# Interface mutations in a minibinder against a DUF1642 domain-containing protein

The target is a DUF1642 domain-containing protein. Its binding site spans helices and adjoining loops, where acidic and polar side chains lie among aromatic and aliphatic ones.

Target sequence: MNINEVLYLPVKREGLNIGPDKFFCKRRYRTLDGDEVASSFKAKTKEELLDQQKPEIPRFVANWIEDQKQSFDDSSAIDMYENLTLDNHGGYYHDVWLWAIDHHNDFVFAWTYGYTVKKEKKYKVRDKRLSPNQNYLNFDKNSECWFFNGIGTLSLNASHTRKALEESGFNVFDDDNYEVIEVTE

Starting minibinder, 91 residues: SSFLSPEDRPIGAEFVRRLNEIIKKYGDKDDWDSDVDARLRADLFALVRKFLELEGLRQVIKEAHKQTPPRHQRIVRLAGNAMKELKKQQQ

Structure prediction before any mutation:
Amino acid sequence: MNINEVLYLPVKREGLNIGPDKFFCKRRYRTLDGDEVASSFKAKTKEELLDQQKPEIPRFVANWIEDQKQSFDDSSAIDMYENLTLDNHGGYYHDVWLWAIDHHNDFVFAWTYGYTVKKEKKYKVRDKRLSPNQNYLNFDKNSECWFFNGIGTLSLNASHTRKALEESGFNVFDDDNYEVIEVTE
Amino acid sequence: SSFLSPEDRPIGAEFVRRLNEIIKKYGDKDDWDSDVDARLRADLFALVRKFLELEGLRQVIKEAHKQTPPRHQRIVRLAGNAMKELKKQQQ
């Protein structure tokens, strides 16, 4: 059952039904329509339900939210969206704004109620045809170039998202000349 | 300003005084265009740059935000953005 198929019944807890048998005990709830409902399960509060529905957001957005809440935790999500929009001229948070304009509901929910951080799978790519010490795919941010090299203390530059690899023009996931190695956190 | 040392409290107070002058200059403008926005951002950067070494500047900005009427609070948030950008440039 996915979350879009879930139905919710608002209830108020009124007590506990203890039946004539000591093994029969149910919580007593009352609906908005005045009906009594007995259940062995504990009803969830609104707060508990909202925790289950937290949006998954990118790490850099989460970092921005936590940073801004240090100073502006009393601001609404709408105020913070306005602040991002005003900084859209290549400001420090331009990447957060680019995400937010495509994810309005997730932005509002993440600021207001909290979030979980989407873990992005990363991969190392090895060209089987090259020498073992020079056969890993790297990206140099300064030159914006891809090149093969070793894996020293710069191994973080050798870990790439699927999206980055697909945008690079390397068809590494379907090419037998490459070994694609998932990096575990 | 109890979060500031006694010698830093006058410095924090001066920052707030100057921030309020910027709020007074721009906060009630009816015609907000790109030229006004650029001038506001320049004034905020100049102000924040002058006080960037104040330990506790983030808390000063936070308190100023709480004390500023809602319609003017966006200017205080822009000062916070300027502080963050200027601290990044020090790296």
């Amino acid at each position: 059952m996915n979350i879009n198929e879930v139905l919710y019944l608002p209830v108020k807890r009124e007590g506990l039904n203890i039946g004539p048998d000591k093994f029969f005990c149910k919580r007593r709830y009352r609906t908005l329509d005045g009906d009594e409902v007995a259940s062995s399960f504990k009803a969830k509060t609104k707060e508990e339900l909202l925790d289950q529905q937290k949006p998954e957001i990118p790490r850099f957005v989460a970092n921005w939210i936590e940073d801004q809440k240090q100073s502006f935790d009393d601001s609404s999500a709408i105020d913070m969206y306005e602040n991002l929009t005003l900084d859209n001229h290549g400001g420090y948070y331009h990447d957060v704004w680019l995400w937010a304009i495509d994810h309005h509901n997730d932005f509002v929910f993440a600021w207001t109620y909290g979030y979980t951080v989407k873990k992005e799978k990363k991969y190392k790519v090895r060209d089987k045809r090259l020498s073992p010490n020079q056969n890993y795919l790297n990206f140099d941010k300064n030159s914006e170039c891809w090149f093969f090299n070793g894996i020293g203390t710069l191994s973080l530059n050798a870990s790439h998202t699927r999206k980055a690899l697909e945008e690079s023009g390397f068809n590494v996931f379907d090419d037998d000349n490459y070994e694609v190695i998932e990096v575990t956190e | 300003s109890s979060f500031l040392s006694p010698e830093d409290r006058p410095i924090g107070a001066e920052f707030v005084r100057r921030l309020n002058e910027i709020i007074k200059k721009y906060g009630d403008k009816d015609d907000w265009d790109s030229d006004v926005d650029a001038r506001l951002r320049a004034d905020l950067f100049a102000l924040v740059r002058k006080f960037l070494e104040l330990e506790g500047l983030r808390q000063v900005i936070k308190e100023a935000h709480k004390q500023t009427p809602p319609r003017h609070q966006r200017i205080v948030r822009l000062a916070g953005n300027a502080m963050k950008e200027l601290k990044k440039q020090q790296q």

All structures and mutation effects are inferred from computational predictions rather than measured. In the starting model, binder helix 3 lies along target residues Gln70 to Ser75, helix 4 meets a surface including Asp67, Glu82, Asn83 and Tyr92, and helix 2 reaches Leu86. Each mutant is compared with its parent, the best design up to that point.

## R58E/K84L

With R58E/K84L, binding is expected to stay about level with the parent. In binder helix 3, Glu58 hydrogen bonds to target Ser71 in place of the Gln70 backbone. In helix 4, Leu84 gives up lysine's salt bridge to target Asp67 and only grazes Gln68 and Tyr93. Other hydrogen bonds come and go, and binder Trp32 gains contact with target Leu86, so gains may offset losses. Neither mutation is kept.

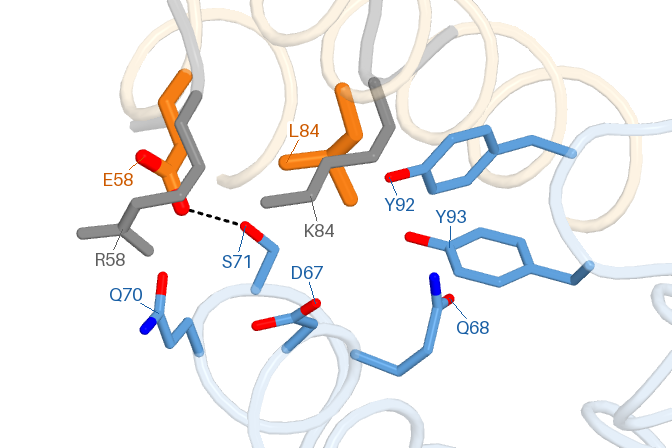
R58E/K84L near target Asp67, Gln70 and Ser71, with old side chains in gray, new ones in orange and target residues in blue. These views use one predicted model apiece and draw its polar contacts as dashes; the discussion ignores those that don't recur across predictions.

## V76M/K84R

V76M/K84R gives a worse predicted binder. In the parent's helix 4, Val76 only brushes target Phe72, while Lys84 pairs with target Asp67. Arginine preserves the charge, but the mutant cannot be placed reliably on the target, and neither mutation can be blamed alone. Both are dropped.

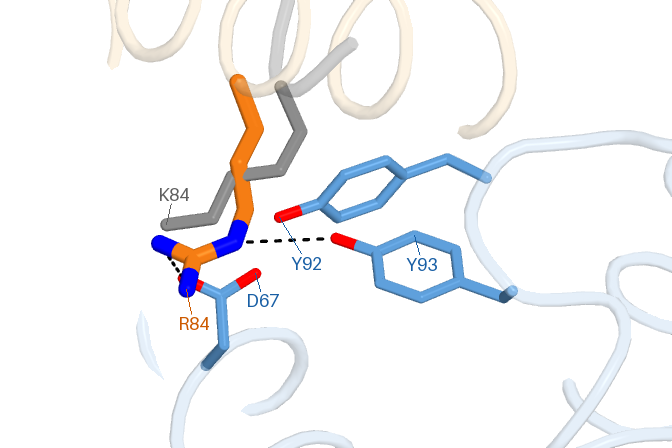
K84R beside target Asp67, Tyr92 and Tyr93.

## H65N/L78V

The H65N/L78V substitutions reduce predicted affinity. Binder His65, in helix 3, rests on target Phe72 and hydrogen bonds to Asp74 and Ser75, while binder Leu78, in helix 4, meets target Leu86. Shorter side chains may fail to reach these partners, although the mutant's pose is too uncertain to tell. The parent stands.

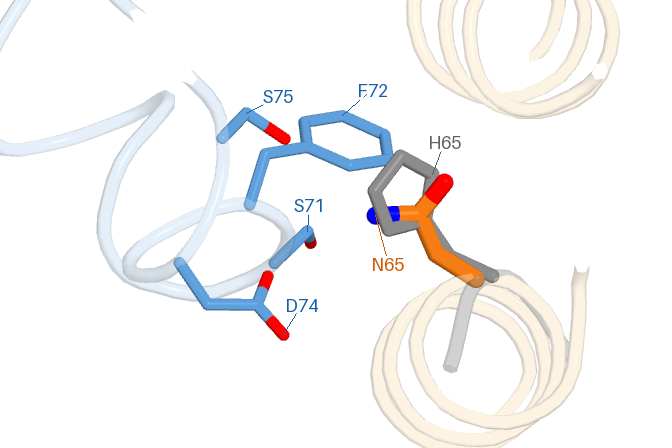
H65N with target Phe72, Asp74 and Ser75.

## R41N/N81L

If R41N/N81L is made, the binder is predicted to bind worse. Binder Arg41, in helix 2, hydrogen bonds to the target Leu86 backbone, and binder Asn81, in helix 4, to target Asn83. Asparagine lacks arginine's reach and a leucine side chain cannot hydrogen bond, so either change could matter. No dependable pose emerges, and the pair is discarded.

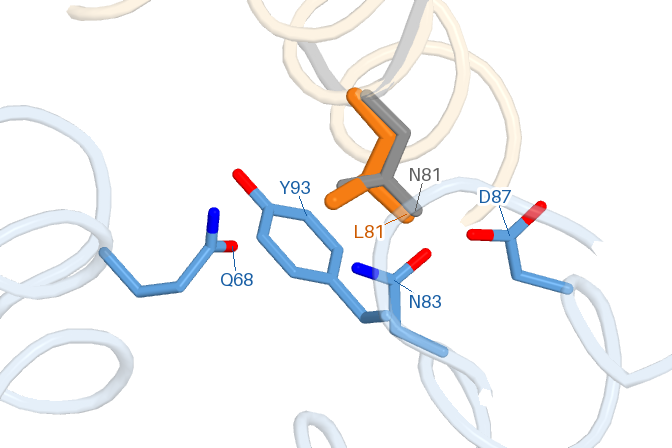
N81L near target Asn83, Asp87 and Tyr93, with the mutant superimposed on the parent's pose.

## N81V/E85W

In this binder, N81V/E85W reduces modelled binding. Both positions lie in helix 4. Valine cannot reproduce binder Asn81's hydrogen bond to target Asn83, and tryptophan adds bulk where binder Glu85 only skims target Tyr92. Both mutants lacking Asn81 fare worse, hinting that its polar group matters, but neither isolates it or yields a clear pose. The parent is unchanged.

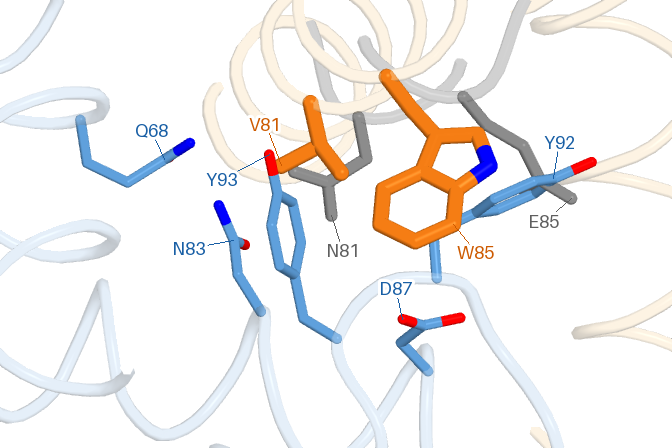
N81V/E85W with target Asn83, Tyr92 and Tyr93.

## E85F

Once E85F is introduced, binding is expected to increase relative to the parent. Binder Phe85 packs against the target loop residue Tyr92, which glutamate hardly reached. Contact between the aromatic rings plausibly supplies the gain. E85F is carried forward.

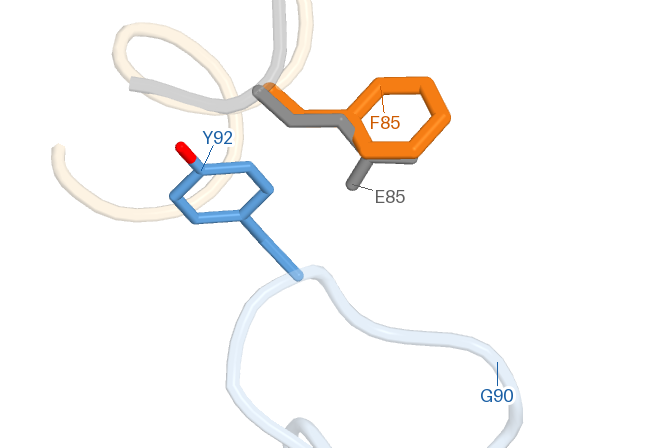
E85F beside target Gly90 and Tyr92.

## G80A

G80A yields a worse predicted binder. In helix 4, alanine presses on target Phe72, which glycine scarcely touched, but binder Ile61 loses its contact with that ring and binder His65 its hydrogen bond to target Asp74. The added methyl group may crowd out helix 3, so a new contact need not be a net gain. Gly80 stays.

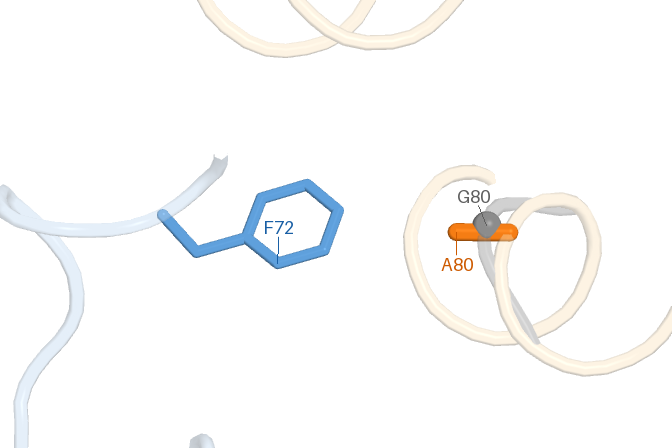
G80A next to target Phe72.

## R77Q

The R77Q substitution sharply reduces predicted affinity. From helix 4, the parent's Arg77 lies against target Phe72, Asp79 and Met80 and forms salt bridges with Asp79 and Glu82. Glutamine is shorter and neutral, so it probably cannot supply this combination of packing and charge pairing. The mutant has no reliable pose and is rejected.

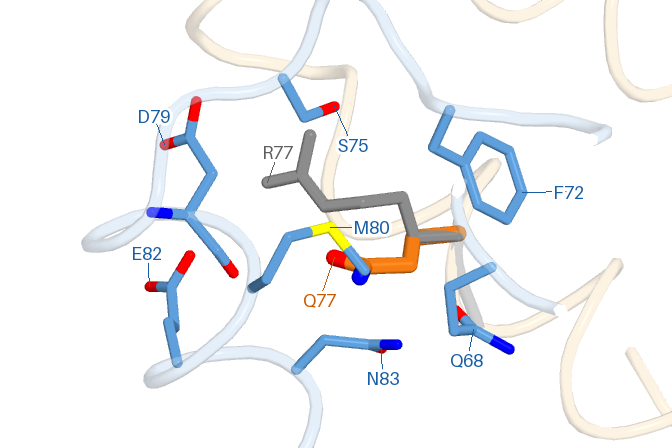
R77Q among target Phe72, Asp79, Met80 and Glu82, with the mutant overlaid on the parent's pose.

## R74P

If R74P is made, the binder is expected to bind worse. Binder Arg74, in helix 4, contacts target Glu82 and forms a salt bridge with it. Proline removes the charge and may distort the helix, though the mutant's placement is unresolved. Arg74 is retained.

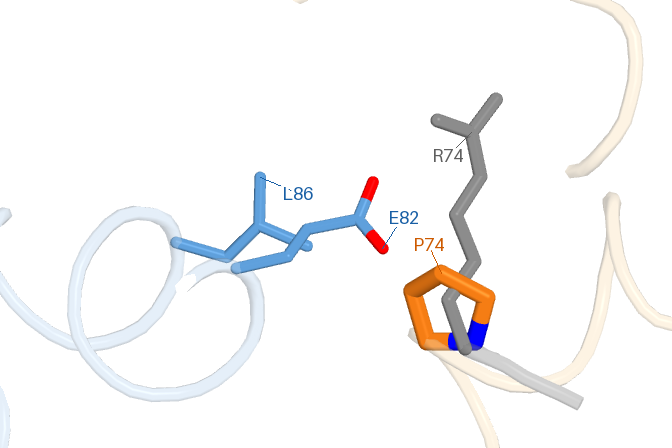
R74P near target Glu82 and Leu86.

## R74G

In this binder, R74G greatly reduces predicted binding. Glycine likewise cannot pair with target Glu82, and the pose is again uncertain. The loss of charge may underlie both results, with glycine's flexibility perhaps loosening helix 4 as well. The mutation is dropped.

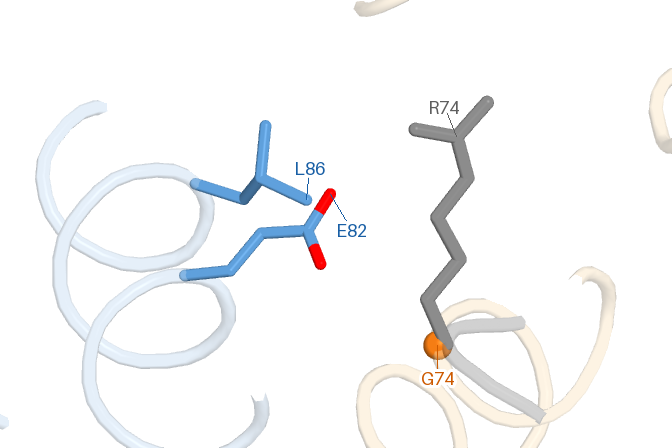
R74G near target Glu82 and Leu86.

## R58H/R74K

With R58H/R74K, binding is expected to decrease relative to the parent. Binder His58 keeps contact with target Gln70 and adds a hydrogen bond to Ser71. Binder Lys74 preserves the salt bridge to target Glu82 and touches Leu86, while binder His65 loses its bond to target Asp74. These largely preserved contacts do not readily explain the decline. Neither mutation is kept.

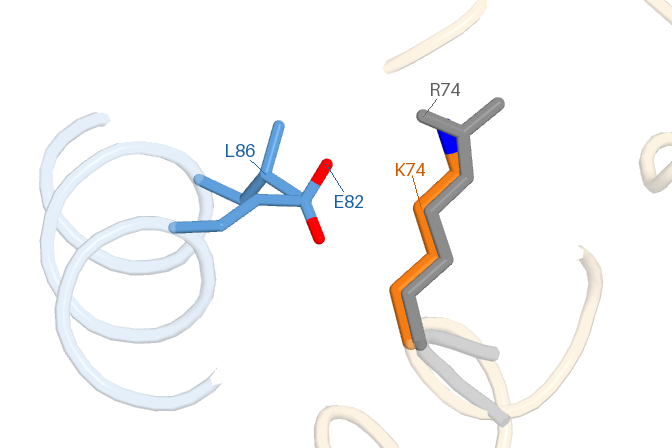
R74K with target Glu82 and Leu86.

## R58Y

R58Y makes a far worse predicted binder. The parent's Arg58 lies against target Gln70, and a bulky, rigid ring may fit there less readily than a flexible chain. Without a trustworthy pose for the mutant, this remains tentative. Arg58 stays.

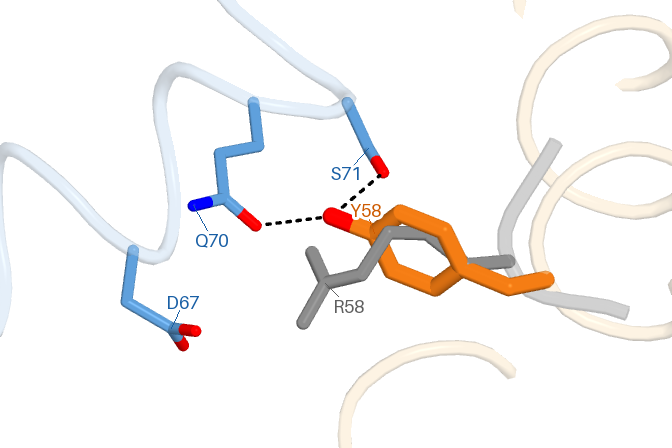
R58Y beside target Asp67, Gln70 and Ser71.

## D37N/F85E

The D37N/F85E substitutions enhance predicted affinity. In binder helix 2, Asp37 had no steady partner, whereas Asn37 hydrogen bonds to the target Leu86 backbone. The restored binder Glu85 contacts target Tyr92 but sits near the like charge of Asp87. Binder Lys84 gains contact with target Tyr93, while binder Arg58, His65 and Arg77 lose, respectively, packing on target Gln70, the bond to Asp74 and the salt bridge to Glu82.

Because F85E undoes the earlier mutation, this mutant differs from the start only by D37N, which therefore accounts for its advantage over the start. The likely reason is that an amide can donate a hydrogen bond to a backbone carbonyl, which a carboxylate cannot. This mutant becomes the parent.

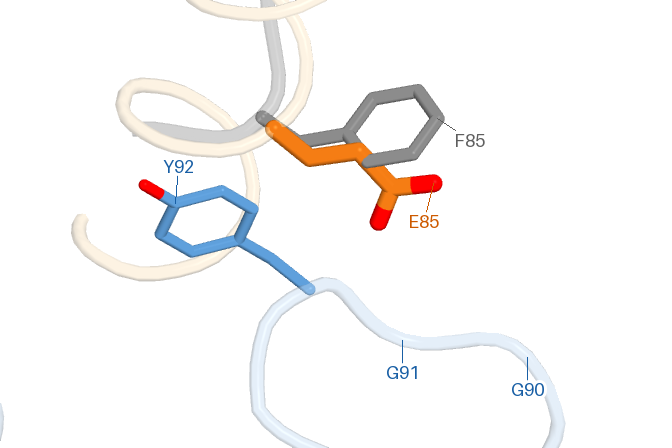
F85E with target Gly90, Gly91 and Tyr92.

## K88R

If K88R is made, the binder is predicted to bind about equally well. Either side chain reaches from helix 4 to lie against target Tyr92, suggesting that the two long, basic residues are interchangeable here. Binder Arg77 regains its salt bridge to target Glu82 without evident benefit. Lys88 is retained.

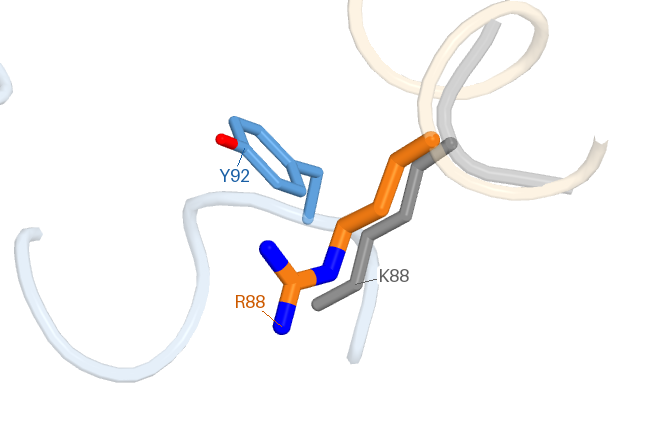
K88R beside target Tyr92.

## R58H

In this binder, R58H reduces computed binding. Binder Arg58 hydrogen bonds to the target Gln70 backbone in the current parent, whereas histidine packs against Gln70 and bonds to Ser71. Together with the tyrosine result, this suggests that rings suit the position poorly, and R58H may have contributed to the R58H/R74K decline. The parent stands.

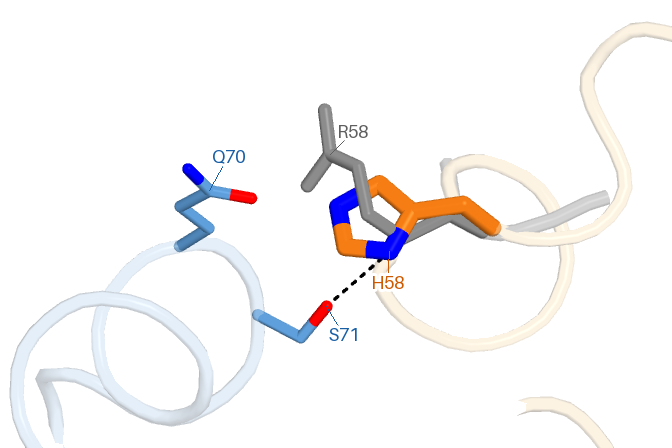
R58H with target Gln70 and Ser71.

## K62L

Once K62L is introduced, binding is expected to fall far below that of the parent. In helix 3, leucine still touches target Ser71 but lacks lysine's hydrogen bond to the Gln70 backbone. Despite some new contacts elsewhere, binder His65, Arg77 and Asn81 lose polar links to target Ser75, Asp79 and Asn83, respectively. This wider disruption may explain the large effect, since R58E/K84L lost the same Lys62 bond without a net cost. Lys62 stays.

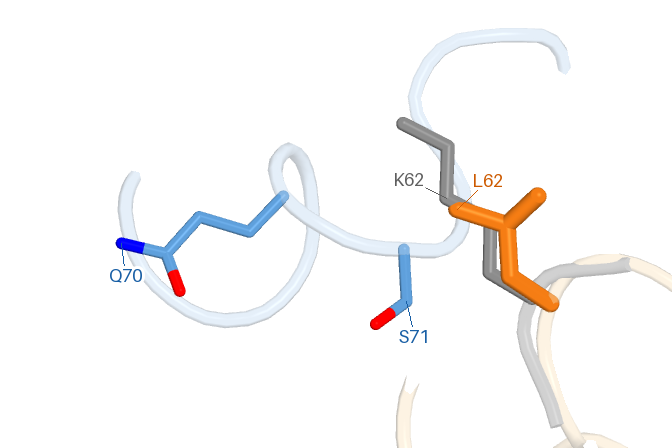
K62L beside target Gln70 and Ser71.

## D31L

D31L gives a better predicted binder. In a binder loop, Asp31 had no stable target contact, and leucine only grazes target Leu86. However, binder Trp32 now packs against target Glu82 and Thr85, binder Arg41 meets target His89, and binder Glu85 is no longer close to target Asp87. The benefit appears indirect, perhaps from repositioning the loop or removing a negative charge near an acidic surface. D31L is kept.

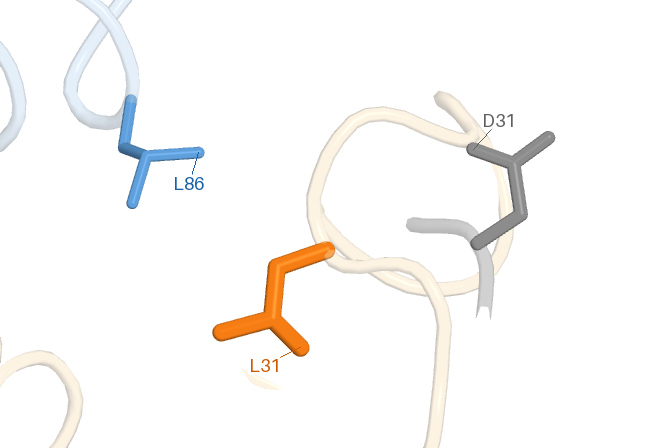
D31L near target Leu86, with the parent superimposed on the mutant's pose.

## D31L/D37N and the preferences of the site

The best design overall carries D31L/D37N and is predicted to bind far better than the start, with a confidently modelled interface.

Final sequence: SSFLSPEDRPIGAEFVRRLNEIIKKYGDKDLWDSDVNARLRADLFALVRKFLELEGLRQVIKEAHKQTPPRHQRIVRLAGNAMKELKKQQQ

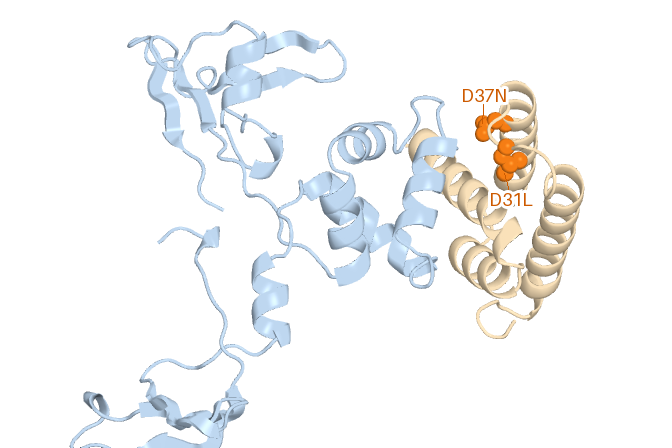
The whole complex, with the target in pale blue, the binder in pale orange and the D31L/D37N side chains as orange spheres.

The predictions favor long, basic side chains on binder helix 4 facing the target's acids: Arg77 against Asp79 and Glu82, and Arg74 against Glu82. Binder Lys84 pairs with target Asp67 and binder Asn81 bonds to target Asn83 and Asp87, though neither is tested alone. Target Tyr92 accepts lysine or arginine at binder position 88 and glutamate or phenylalanine at 85, with phenylalanine favored in the starting background.

The target backbone appears to suit hydrogen bond donors, with binder Lys62 at target Gln70 and binder Asn37 at target Leu86. Packing comes from binder Ile61 and His65 on target Phe72, with binder Gly80 leaving room, and from binder Trp32 and Leu78 on target Leu86, with leucine favored at nearby binder position 31. On the binder, the predictions argue against aspartate at 31 or 37, rings at 58, leucine at 62, added bulk at 80, and loss of the positive side chain at 74 or 77.